The target is a NIPSNAP domain-containing protein from Shewanella.

Target sequence: MAVTCHVKYIIDPDQLDKFEHYAKLWLPLVAKFGGQHHGYFLPSEGANDIALALFSFPSLASYEQYRDASQHDRECIAAFEYAKQHKFIRRYERSFMRPLLPE

Starting binder sequence: SELARLERELRERYGDRLSPEEFEFVLKMAREMAAMADAIGLSPAERAAARRAVRAIAERLLAIERENQ

Predicted complex (target, then binder):
Amino acid sequence: MAVTCHVKYIIDPDQLDKFEHYAKLWLPLVAKFGGQHHGYFLPSEGANDIALALFSFPSLASYEQYRDASQHDRECIAAFEYAKQHKFIRRYERSFMRPLLPE
Amino acid sequence: SELARLERELRERYGDRLSPEEFEFVLKMAREMAAMADAIGLSPAERAAARRAVRAIAERLLAIERENQ
């Protein structure tokens, strides 16, 4: 296992329902490009505006290929445009981590 | 209905310009937008944003077709 992408989202707390819809659009898409989505984690207790996503790829090179291909994939485009037009993501940070997972 | 008007607009603008598969995908997104808007209770301004998203999807798919010529 080569790389896990951790995405921290700062979201508009008045638009959590829209972020959830976005997340549902995206959940199957990582697998389409050879990755594994580990889930979205939405606000519950504590901070009301932080969401997380975790997904893995066999290598950083395969992650980069996924990013390039997603720009031309109609399902990814739909998710991108949905987020762009509704503006529920205020900012995000990506971190690329080495996974240490149970066997 | 608002969805019916959007579907007519999309067919007029994109029905002959996108492949059948891509056009059906655009219609699918319009229907999903309408369902989401009803379930969440979106305001008129938010519904307009959802419609803009559907039109933007169609335009991006069309632009990709031009690049691949």

All structures and binding effects described here are computed predictions, not measurements.

The first mutant changes the binder's Phe25 to Leu. In the starting design, this helix 2 residue lies against the target's Arg74, Glu75 and Ala78. The mutation is predicted to make the binder far less potent. No reliable bound arrangement emerges, which suggests that leucine, although hydrophobic, cannot replace the broad aromatic ring. The start remains the running best.

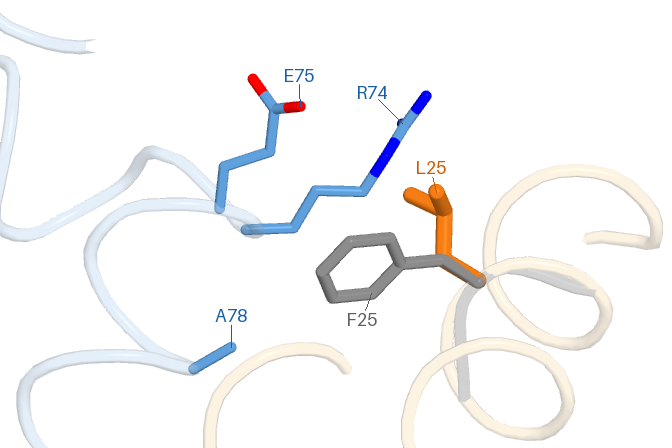
Phe25 to Leu, overlaid on the earlier pose, with the old side chain gray, the new one orange, and target Arg74, Glu75 and Ala78 blue. Throughout, dashed lines are the polar contacts of just the one model drawn; some don't hold up in repeat predictions, and the text doesn't count them.

Met36 to Glu alters a helix 2 residue that rests on the target's His21 and Tyr82. This mutant's interface is predicted to bind far worse. Its placement is uncertain, but a charged carboxylate is probably costly to bury against rings that suit a flexible, nonpolar methionine. Met36 stays.

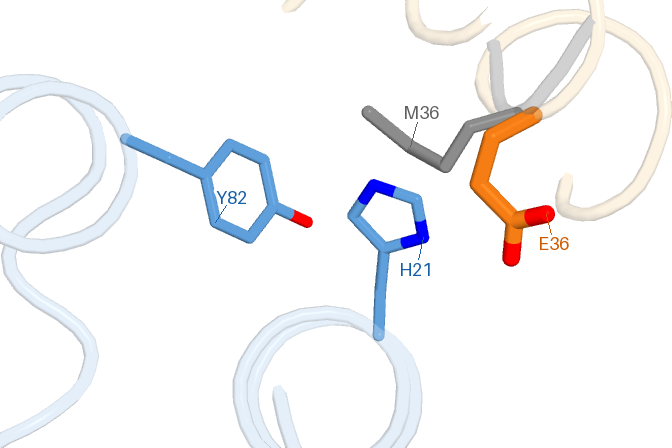
Met36 to Glu, overlaid on the earlier pose beside target His21 and Tyr82.

The next mutant combines Met29 to Glu with Arg60 to Pro. Met29, in helix 2, touches target Ala78. Arg60, in helix 3, hydrogen-bonds to the backbone of target Gln71, leans on Ile77 and forms a salt bridge with Glu81. The result is a far weaker predicted hit than the running best and is dropped. No dependable complex is modelled; a buried charge, the loss of arginine's contacts or a helix disrupted by proline could each be responsible.

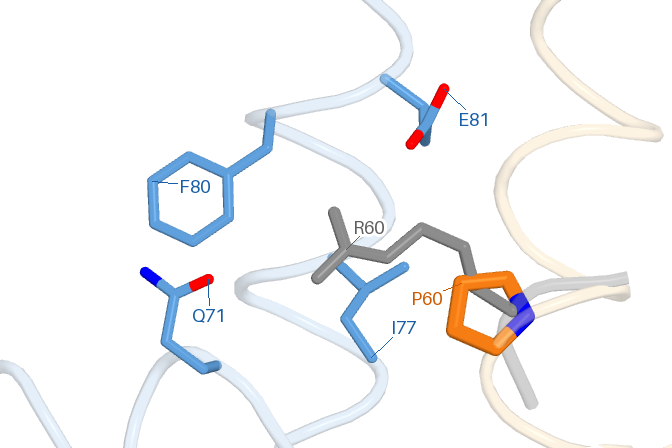
Arg60 to Pro, overlaid on the earlier pose near target Gln71, Ile77, Phe80 and Glu81.

Phe25 to Thr and Met36 to Asn together change the helix 2 residues covering the target's Arg74, Glu75 and Ala78, and its His21 and Tyr82. Predicted affinity declines steeply, and neither is kept. The binding geometry is unresolved. Both mutations trade a large nonpolar side chain for a small polar one, plausibly losing packing, though their shares cannot be separated.

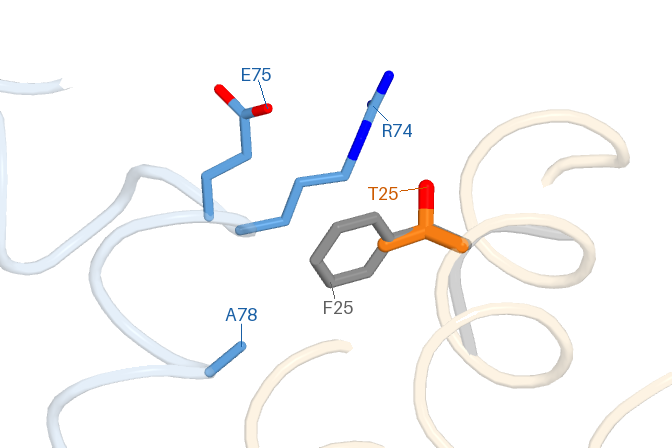
Phe25 to Thr, overlaid on the earlier pose beside target Arg74, Glu75 and Ala78.

Ala30 to Gly comes with Ala49 to Glu. Ala30, in helix 2, has no lasting target contact, while Ala49, in helix 3, grazes target Gln85 and His86. Relative to the running best, predicted binding deteriorates sharply, so both alanines stay. There is no trustworthy complex to inspect, but glycine may loosen its helix, or glutamate may fit poorly at the interface edge.

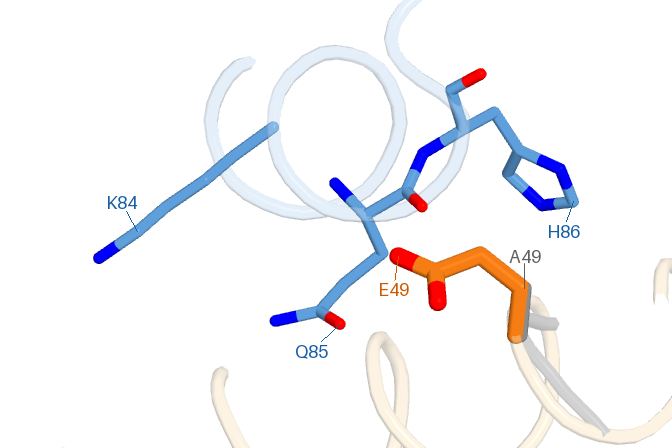
Ala49 to Glu, overlaid on the earlier pose near target Lys84, Gln85 and His86.

Ile40 to Arg replaces a residue near the end of helix 2 that sits against target Asp17. Modelled binding of the target deteriorates greatly, and the mutation is discarded. Although arginine could in principle pair with aspartate, the binder finds no convincing placement. The site may need compact nonpolar packing more than a complementary charge.

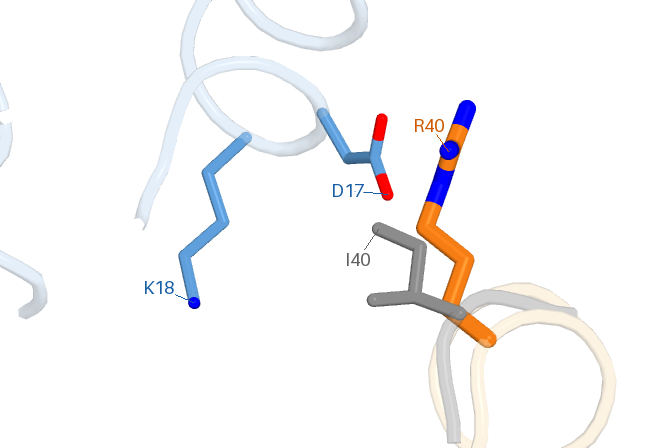
Ile40 to Arg, overlaid on the earlier pose beside target Asp17 and Lys18.

Arg60 to His and Ile64 to His both fall in helix 3, where Arg60 engages the target's Gln71, Ile77 and Glu81, and Ile64 meets its His72. The pair is expected to render the binder far less potent than the running best and is set aside. New contacts cannot be assigned. Histidine lacks arginine's reach and steady charge and is more polar than isoleucine, so either change could matter.

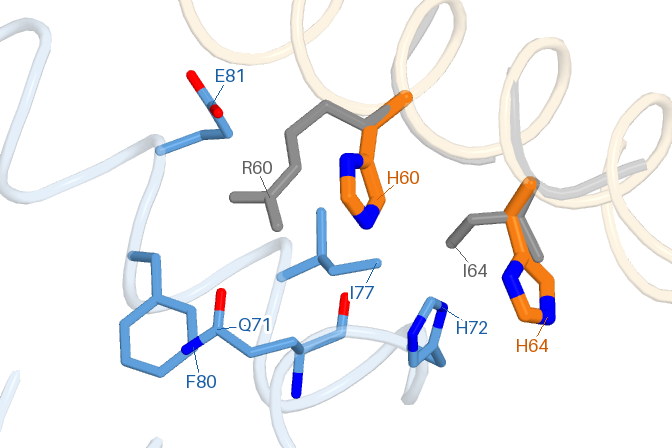
Arg60 to His and Ile64 to His, overlaid on the earlier pose near target Gln71, His72, Ile77 and Glu81.

Ala53 to Lys lengthens a helix 3 side chain that nestles against target Gln85. For this mutant, the computed interface binds far worse. No clear docking emerges, perhaps because the helix approaches the target too closely here to accommodate lysine. Ala53 is retained.

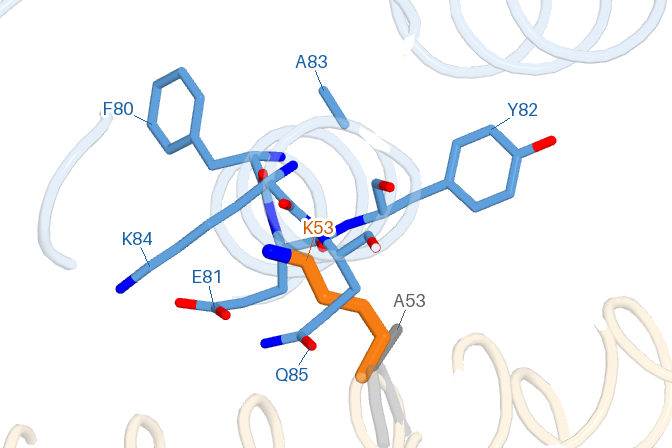
Ala53 to Lys, overlaid on the earlier pose beside target Phe80 through Gln85.

Phe25 to Gln is paired with Leu42 to Glu. Phe25 covers target Arg74, Glu75 and Ala78, while Leu42, in a binder loop, brushes target Lys18 and His86. This binder is a much weaker predicted hit, leaving the start as the running best. Its bound position is unclear. Loss of the ring would fit the other Phe25 mutants, although the loop mutation may contribute.

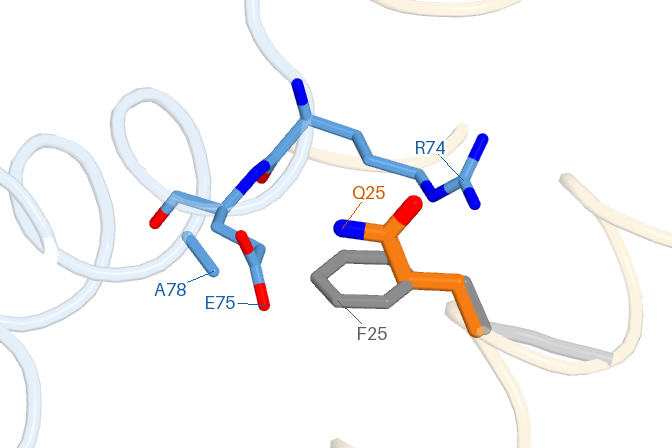
Phe25 to Gln, overlaid on the earlier pose beside target Arg74, Glu75 and Ala78.

Glu21 to Asp shortens an acidic helix 2 side chain that only skims target Arg74. Predicted affinity improves, and this mutant becomes the running best. Asp21 forms a salt bridge with that arginine. Since the charge is unchanged, the likely reason is geometry: the shorter, less flexible side chain holds its carboxylate where the arginine can meet it.

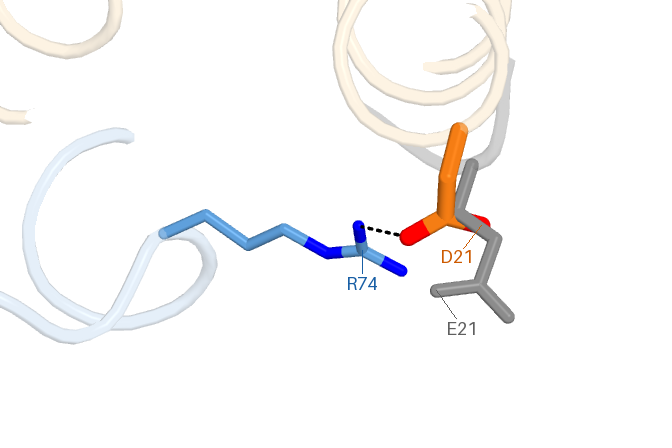
Glu21 to Asp beside target Arg74.

Ala50 to Ser adds a hydroxyl to a helix 3 residue in faint contact with target His86. Relative to the running best, predicted binding improves greatly, and Ser50 is carried forward with Asp21. The serine hydrogen-bonds to the histidine, and a backbone hydrogen bond also links them. A small polar group seems to turn a loose approach into a specific contact without crowding it.

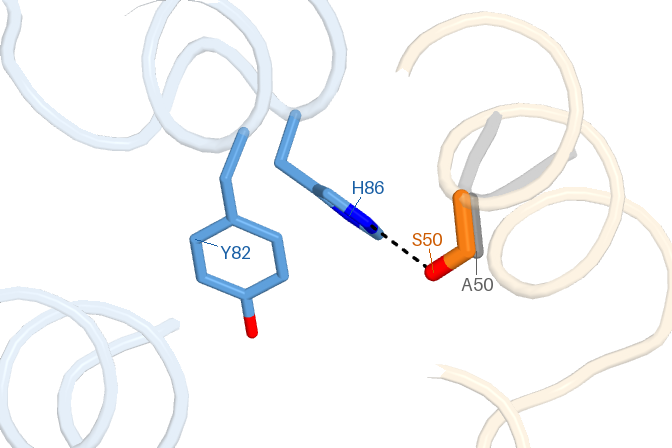
Ala50 to Ser beside target Tyr82 and His86.

Glu32 to Lys and Ala39 to Glu alter helix 2 positions with no persistent target contact. Modelled binding of the target improves, and both join the running best. Lys32 lightly touches target Leu25, Glu39 grazes target His21, and the binder's Ile40 gains packing against target Lys18 and His21. The pair may help the helix settle closer, but the direct contacts explain little, and neither mutation can be credited alone.

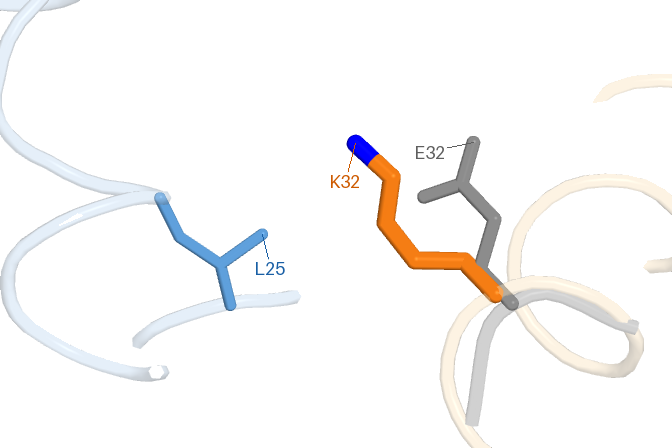
Glu32 to Lys beside target Leu25.

Glu46 to Tyr replaces a helix 3 residue that lies along target Lys18 and forms a salt bridge with it. The mutation is predicted to leave the binder far less potent than the running best, so Glu46 stays. Tyr46 contacts the target's Lys18 and His86 and hydrogen-bonds to its Tyr82, but the salt bridge is gone. The added contacts apparently cannot make up for the lost charge pairing.

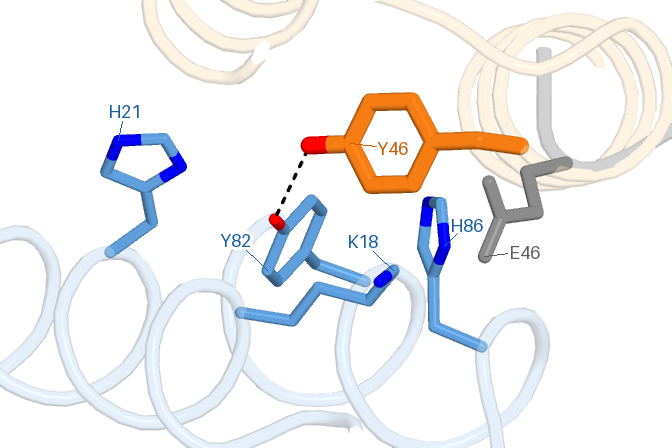
Glu46 to Tyr among target Lys18, His21, Tyr82 and His86.

Glu22 to Asp shortens a helix 2 residue that forms a salt bridge with target Arg74 in the running best. This interface is predicted to bind about as well, and the mutation is not adopted. Asp22 keeps the bridge, while the binder's Asp21 exchanges its own for a backbone hydrogen bond to the same arginine. The neighbouring acids may simply rearrange around their shared partner.

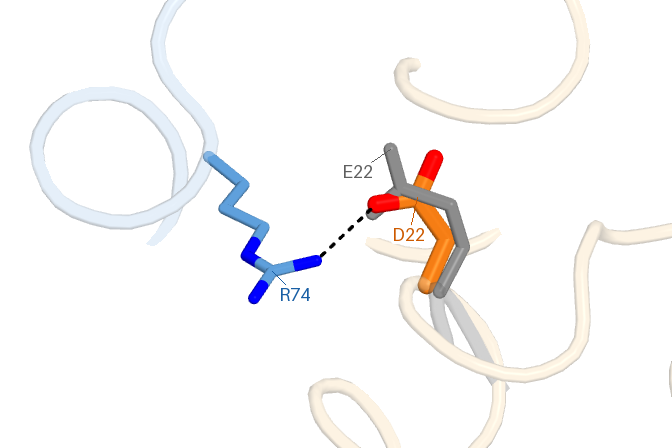
Glu22 to Asp beside target Arg74.

Ile40 to Leu accompanies Arg52 to Glu. Ile40 now rests on target Asp17, Lys18 and His21, and Arg52, in helix 3, on target Gln85. This mutant is a far weaker predicted hit than the running best and is dropped. Neither new residue keeps a stable target contact, and the backbone hydrogen bond between binder Ser50 and target His86 disappears. Leucine's different branching, the shorter and oppositely charged glutamate, or both may unseat this end of the binder.

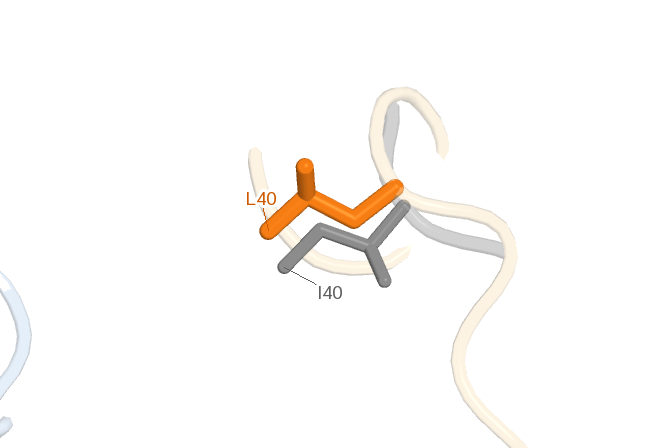
Ile40 to Leu, with the old binder overlaid on the new pose and no target residue near enough to draw.

Leu42 to Asp changes the loop residue that lightly contacts target Lys18 and His86. Predicted affinity holds roughly steady, and the running best keeps Leu42. Asp42 makes a salt bridge with that lysine, but binder Ser50 loses its backbone hydrogen bond to the histidine. The gain and loss may cancel.

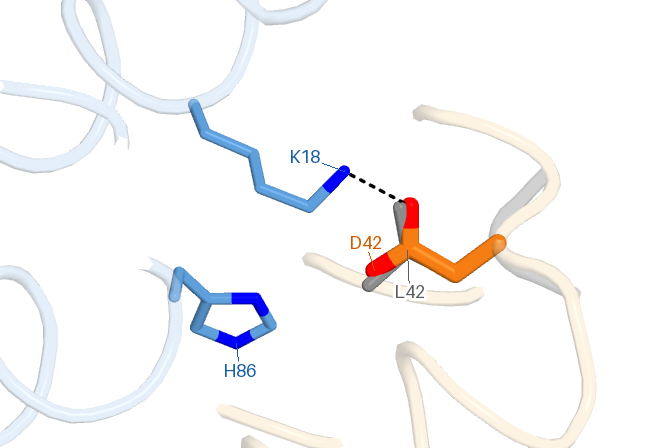
Leu42 to Asp beside target Lys18 and His86.

The best design overall carries Glu21 to Asp, Glu32 to Lys, Ala39 to Glu and Ala50 to Ser. It is predicted to bind far better than the start, with a confidently modelled interface.

Final binder sequence: SELARLERELRERYGDRLSPDEFEFVLKMARKMAAMADEIGLSPAERAASRRAVRAIAERLLAIERENQ

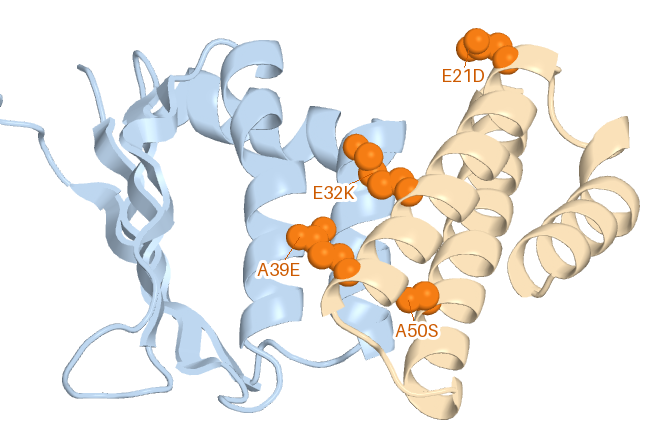
The whole final complex, with the target pale blue, the binder pale orange and side chains that differ from the start as orange spheres.

Against this target, the predictions favor a nonpolar face on binder helix 2: aromatic Phe25 against target Arg74, Glu75 and Ala78, Met36 against target His21 and Tyr82, and Ile40 against target Asp17, Lys18 and His21. On helix 3 they favor a small residue at position 53, beside target Gln85. The binder's Met29, Arg52, Arg60 and Ile64 also line the interface, though they are changed only in double mutants, so their individual importance is uncertain.

Around that core, the predictions favor well-placed polar partners: acids at binder positions 21 and 22 for target Arg74, preferably aspartate at 21, glutamate at 46 for target Lys18, and serine at 50 for target His86. The binder's Lys32 and Glu39 are favored as a pair. The predictions argue against removing the ring at 25, putting glutamate at 36, arginine at 40 or lysine at 53, and trading the salt bridge at 46 for aromatic bulk.